Target, a DUF6916 domain-containing protein from Stakelama pacifica (possibly a single domain of it): MPEVQDYARAADQVFDVLLGDSSIAMTLVEIDKLSPHPGAMREAFSLIFRSESQLVLPQRTYSMRNRSIENAEPVGVFLVPIGRDAKGVRYQAVFN

Starting antibody Fv: VH: QVQLQQSGPGLVKPSQTLSLTCAISGDSISSSFYRANWIRQSPSRGLEWLGRIVIFDGTYNDYALSVKSRITINPDTSKNQFSLQLNSVTPEDTAVYYCARKERGQPPYLAIWGQGTLVTVSS VL: DIQMTQSPSSLSASVGDRVTITCRASQTIIEGLAWYQQKPGKAPKLLIYAASSLESGVPSRFSGSGSGTDFTLTISSLQPEDFATYYCQQKGTGITFGQGTKVEIK

Co-folded model of the target and the binder:
């Protein structure tokens, strides 16, 4: 499981969301650390990804791979579409 | 609205260190997930990205290969600024230097630019 | 690692002309490409993002098109304030600019 620091280093990098034989590119555009609370096993954080396509992917776990890392292992990420505007569609992923 | 104001000397002697500062207004460098870039422009090289700073529970840098051995970008959170240092300069480093960044929540298109600082490297 | 080559390096045009500038990437660009306008003594200004979308406040005479390796910026009817240098930019693993296209008054 990638740590929040791994995503901080990947700021504004493009990830491929794997859809069988195809993919959709998404850029990691924001990261928020969520407030810690007593008993937390690890820091919770929220990622915002943005696709520049107007196609809205349904809420689901997707295999995602950082394009900037050669032969990166895909990671399962639960994505929730949270908005669409002229610059595309935003998706949220929360890691507990 | 976010603005970037640059400062620093316009003349640097060869072999010395070029130092520039970019002050931020309308945003806080200590806010979550701050990112900003240094870019330079010369007649011979055009627009050239030099590097960036990422501030998120610590500081991370990415530098262009062409300058990686000589460049440092640091924050100064108490002054709401970030800096560029380029060591061992030569006349080939003569350029207009810009700080620039994207808008929060947007793809990394550089929408916000400082005013630019001409730095001449000459004896 | 992606090289961006603009064509032409410069051009002369009159007010009212249709102007076309191209940008070619050395590798396929899956995410979009940006275009910037720069006037002498000023910082670049973002015009087009995602290859074809206009930034807020940019006049509709500007348009962008293209995908893959070939991208085009078009000014449908050149105005006096459009005489400037134009740059394309990709946002892959790093930031790379084209070498620029200077649009001059004929």

The site centers on target A11, D12 and the strand from T27 to K33. Heavy-chain R35, R52 and K102 form salt bridges with target D12, while heavy-chain F33, F56 and Y60 cover that strand and the helix bearing target V4, A8 and R9. CDR-H3 and the light chain meet at target E52. Numbering is sequential along each chain and follows no antibody scheme. All structures, and every judgment of whether binding rises, falls or holds, are computed rather than measured.

The first candidate combines heavy-chain F56I with light-chain E55D. The phenylalanine lies against target V4, A8, I31, D32 and K33, and the glutamate pairs with target K87. This binder is predicted to bind about as avidly as the starting design, which remains the current lead. Isoleucine keeps target V4, A8 and K33, while the shorter aspartate loses the salt bridge. New heavy-chain contacts with target R9 and K87 may offset the losses.

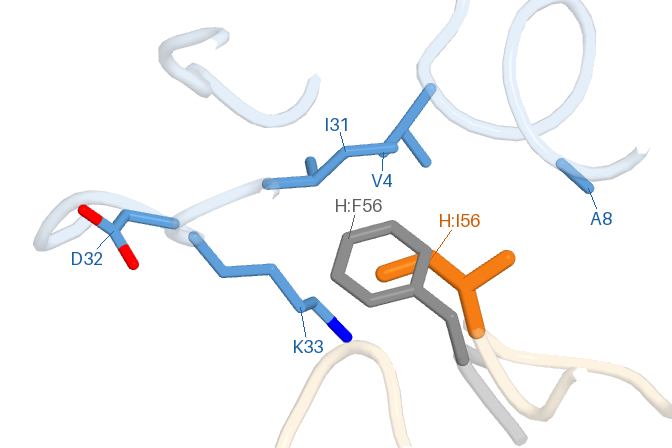
Heavy-chain F56I beside target V4, A8, I31, D32 and K33, with the old side chain gray, the new one orange and target residues blue. The close-ups each come from a single predicted structure, whose polar contacts are dashed; the text goes by what most predictions agree on, which may be fewer bonds.

Light-chain G92L replaces a CDR-L3 glycine that has no stable contact with the target. Per the model, binding moves upward, and this candidate becomes the current lead. Leucine settles against target V14 and R67, probably burying nonpolar surface that glycine leaves uncovered.

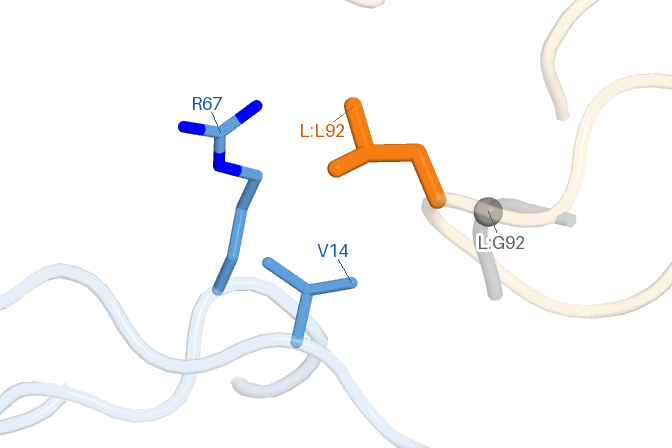
Light-chain G92L with target V14 and R67.

Next come heavy-chain G105A and light-chain T28S. The glycine's backbone hydrogen-bonds to target E30 and R50, and the threonine makes no lasting contact. The variant is expected to bind about as well as the current lead, so neither mutation is kept. Alanine preserves the backbone bonds and serine stays off the target, which would explain the tie.

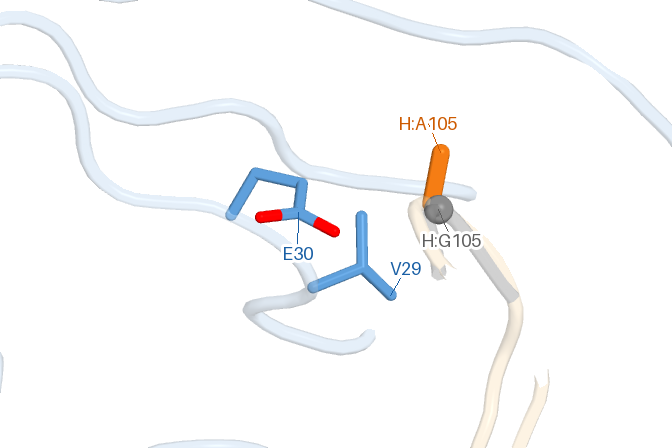
Heavy-chain G105A near target V29 and E30.

Heavy-chain G105S/Y109K changes the same glycine along with a tyrosine that rests on target E52 and hydrogen-bonds to it. With this pair, predicted binding weakens, and the current lead stands. Serine only grazes target E30, without the backbone bonds, and lysine finds no stable partner despite a charge that would suit target E52. Either loss could be responsible.

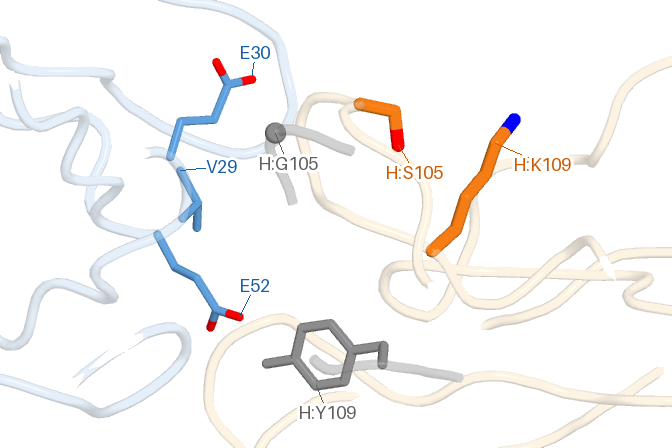
Heavy-chain G105S/Y109K with target V29, E30 and E52.

Heavy-chain P108D alters a CDR-H3 proline that sits against target D12. This binder is predicted to bind far less avidly than the current lead and is dropped. The aspartate stays beside target D12, bringing negative charges together. Repulsion is a likely cause, and losing proline's restraint on the loop may add to it.

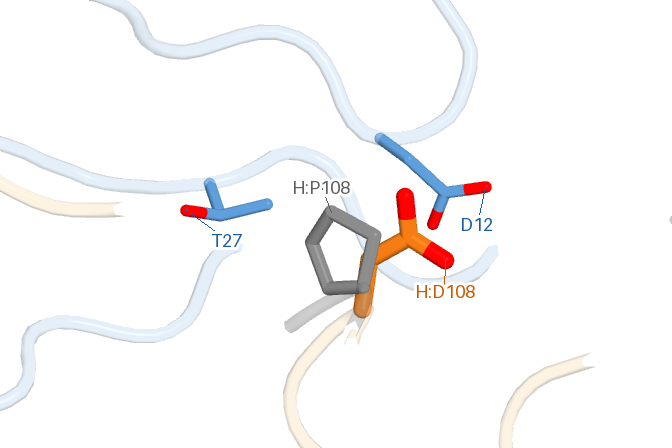
Heavy-chain P108D near target D12 and T27.

Heavy-chain F33W/Y60W/Y109Q changes three aromatic residues. The phenylalanine covers target A11, V29, E30 and I31, the first tyrosine meets target Q5, A8 and R9, and the second holds target E52. Modelled binding moves sharply downward, so the current lead is retained. Heavy-chain W33 extends to target A8 and L28, but heavy-chain W60 keeps only target R9. The glutamine lets go of target E52, as do heavy-chain P107 and light-chain K91. That retreat may be costly, though no mutation can be singled out.

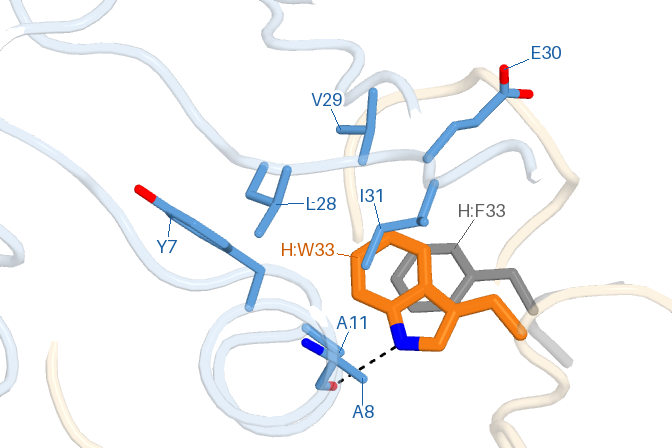
Heavy-chain F33W among target Y7, A8, A11 and L28 through I31.

Heavy-chain D57W/G105N replaces an aspartate salt-bridged to target K33 and the glycine bonded to target E30 and R50. By prediction, the variant should bind about as well as the current lead, and it is not adopted. Tryptophan lies against target V4, K33 and E43, perhaps making up in packing for the lost charge pair. Asparagine keeps the backbone bonds and adds a hydrogen bond to target R90.

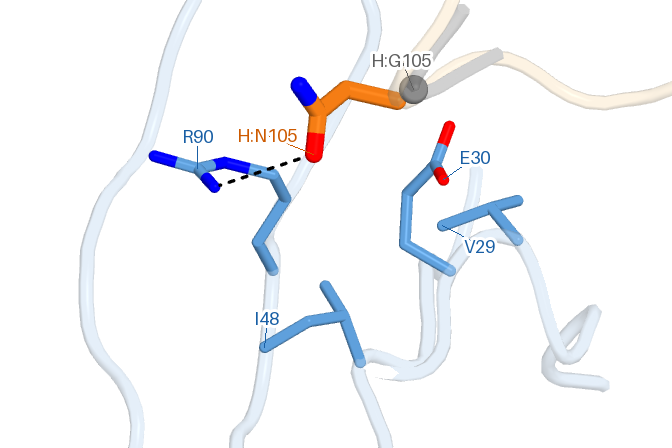
Heavy-chain G105N with target V29, E30, I48 and R90.

Another candidate joins heavy-chain D57E/Y60F to light-chain I30R. The aspartate pairs with target K33, the tyrosine lines target Q5, A8 and R9, and the isoleucine touches target A25. With these mutations, computed binding holds roughly steady, and the current lead stays. Both heavy-chain replacements keep those contacts, suggesting that the tyrosine hydroxyl is dispensable. Arginine hydrogen-bonds to target S23 but approaches the positive target R67, effects that may cancel.

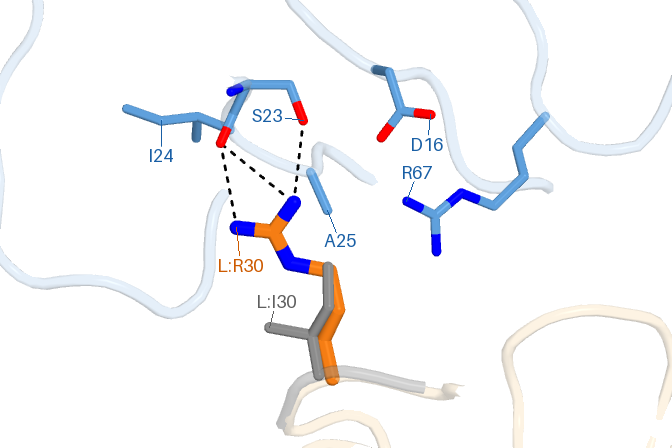
Light-chain I30R near target D16, S23, I24, A25 and R67.

Heavy-chain F33S/V54R changes two residues that touch target A11, with the phenylalanine also spanning target V29 through I31. This binder is expected to bind less avidly than the current lead and is set aside. Serine offers only a hydrogen bond to target E30. The new arginine bonds to the backbone of target A8 and R9, while heavy-chain R52 loses its own bonds to the target backbone. The added polar contacts apparently fail to repay these losses and the missing ring.

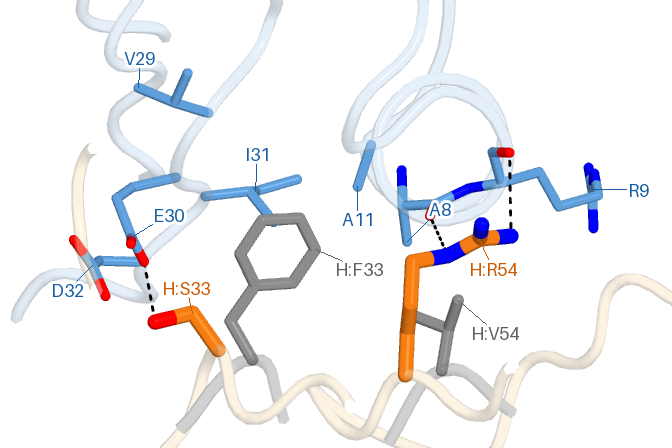
Heavy-chain F33S/V54R with target A8, R9, A11 and V29 through D32.

Heavy-chain F56L, on its own, replaces the ring lying on target V4, A8, I31 and K33. Per the model, binding moves neither clearly up nor down, and phenylalanine stays. Leucine retains all but target K33. Together with the earlier isoleucine, this suggests that an aliphatic side chain serves this patch adequately.

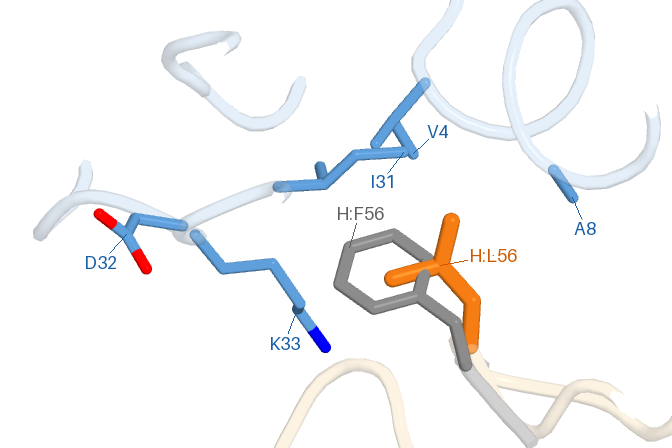
Heavy-chain F56L beside target V4, A8, I31, D32 and K33.

Heavy-chain F33Y/P108R revisits the phenylalanine over target A11 and V29 through I31, and the proline at target D12. The variant is predicted to bind far less tightly than the current lead and is discarded. Tyrosine adds packing and hydrogen-bonds to the backbone of target Y7 and A11. Arginine makes no stable contact, and target E52 loses its packing with heavy-chain Y109 and its salt bridge to light-chain K91. Since either charge at heavy-chain 108 accompanies a large drop, proline's shape may be what matters, although the tyrosine could share the blame.

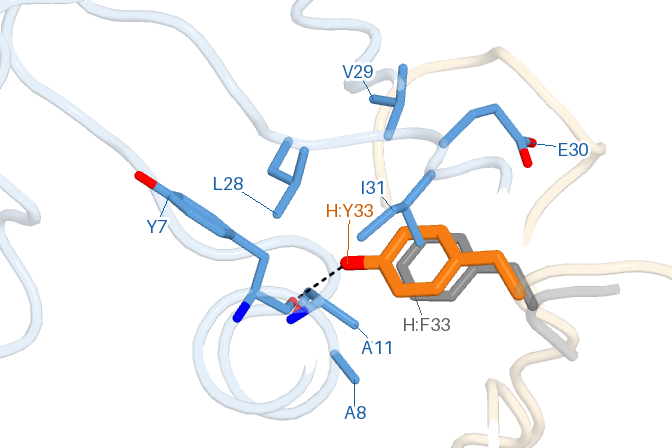
Heavy-chain F33Y among target Y7, A8, A11 and L28 through I31.

Heavy-chain F33L with light-chain I30L changes that phenylalanine again, plus the isoleucine on target A25. With these mutations, predicted binding improves, and both enter the current lead. Heavy-chain L33 keeps target A11, E30 and I31 but gives up V29, while light-chain L30 only brushes target A25 and R67. The contacts do not explain the gain, and neither mutation is tested alone.

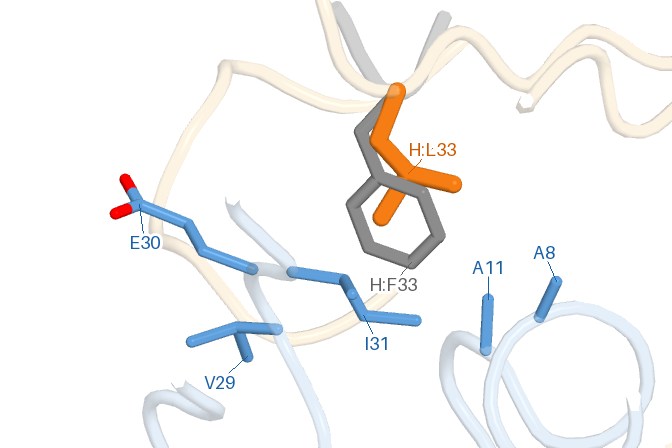
Heavy-chain F33L with target A8, A11, V29, E30 and I31.

Heavy-chain P107T comes with light-chain K91L. The proline rests on target T27, R50 and E52, and the lysine forms a salt bridge with target E52. This binder is predicted to bind less avidly than the current lead and is not kept. Threonine hydrogen-bonds to target E52 but leaves T27, and leucine makes no lasting contact. Removing a polar partner of target E52 may be the cost, or the loop may loosen without proline.

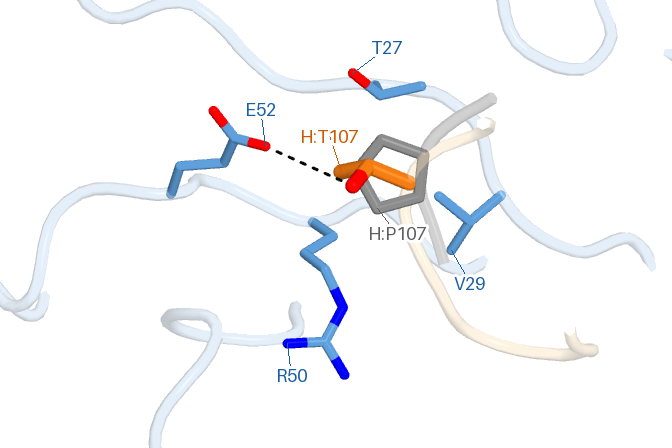
Heavy-chain P107T near target T27, V29, R50 and E52.

Heavy-chain Q106T is combined with light-chain G32F/K91Y. The glutamine skims target D12, V29, R50 and K87, while the glycine grazes target E52 and the lysine pairs with it. Modelled binding moves upward, and all three mutations join the current lead. Threonine remains peripheral, phenylalanine covers target V14 and A25, and tyrosine both hydrogen-bonds to target E52 and lies against it, although heavy-chain Y109 loses its hydrogen bond there. Added nonpolar burial with target E52 still engaged is a plausible reason, but the credit cannot be divided.

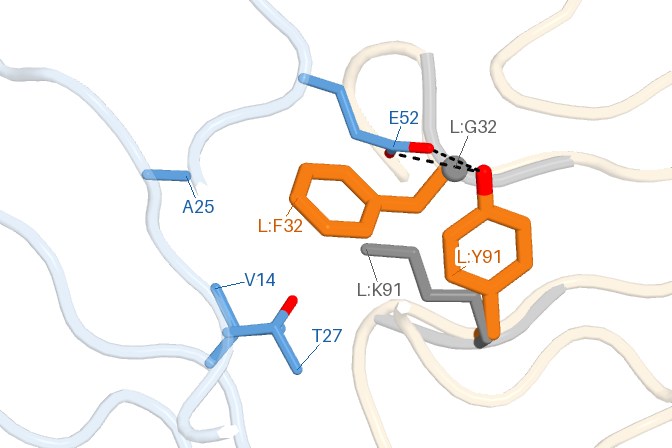
Light-chain G32F/K91Y with target V14, A25, T27 and E52.

Heavy-chain R52K/V54K/R104Y follows. The first arginine pairs with target D12 and bonds to the backbone of target R9 and A11, the valine lightly touches target A8 and A11, and the second arginine pairs with target E30. The variant is expected to bind less tightly than the current lead, which stands. Heavy-chain K52 keeps only the salt bridge, heavy-chain K54 reaches target R9 and A11, and the tyrosine lies on target E30 and hydrogen-bonds to D32. Heavy-chain L33 and F56 both lose packing. Lysine may be unable to reproduce arginine's hydrogen-bond network, though the other mutations could matter as much.

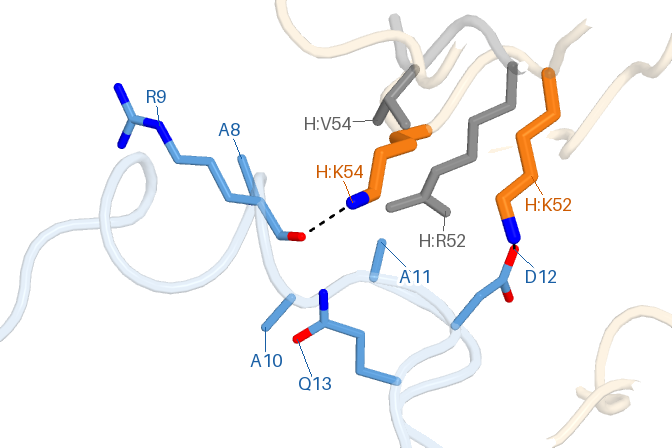
Heavy-chain R52K/V54K alongside target A8 through Q13.

Heavy-chain D57L replaces the aspartate that pairs with target K33 while sitting near the like-charged target E43. With leucine, computed binding holds about steady, and the aspartate stays. The new side chain only skims target V4, K33 and E43. Attraction and repulsion disappear together and may roughly balance.

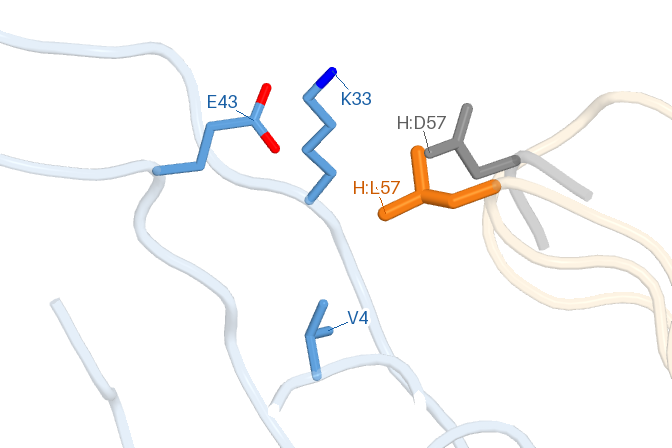
Heavy-chain D57L near target V4, K33 and E43.

The best design overall carries heavy-chain F33L/Q106T and light-chain I30L/G32F/K91Y/G92L. It is predicted to bind far better than the starting design, and its interface is modelled with confidence.

Final sequence: VH: QVQLQQSGPGLVKPSQTLSLTCAISGDSISSSLYRANWIRQSPSRGLEWLGRIVIFDGTYNDYALSVKSRITINPDTSKNQFSLQLNSVTPEDTAVYYCARKERGTPPYLAIWGQGTLVTVSS VL: DIQMTQSPSSLSASVGDRVTITCRASQTILEFLAWYQQKPGKAPKLLIYAASSLESGVPSRFSGSGSGTDFTLTISSLQPEDFATYYCQQYLTGITFGQGTKVEIK

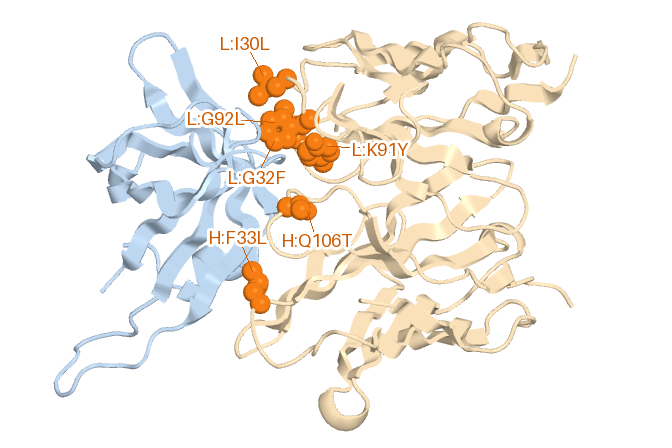
The whole final complex, with the target pale blue, the binder pale orange and side chains that differ from the start as orange spheres.

The predictions favor a basic center flanked by nonpolar packing. Heavy-chain R35, R52, K102 and R104 meet target D12 and E30, and heavy-chain P107 and P108 probably hold CDR-H3 in shape. Hydrophobic side chains at light-chain 92 and, less certainly, 32 suit the surface around target V14. Target E52 appears to want a polar partner such as light-chain Y91, without requiring a salt bridge. Across the site, the favored arrangement has leucine at heavy-chain 33, a hydrophobe at 56 and tyrosine or phenylalanine at 60, while heavy-chain 57 tolerates varied chemistry.

The clearest thing to avoid is an acid in place of heavy-chain P108, next to target D12. On the weaker evidence of combined mutations, the predictions also disfavor arginine there, serine or larger aromatics at heavy-chain 33, basic residues at heavy-chain 54, losing the backbone bonds of heavy-chain 105, and removing the ring of heavy-chain Y109.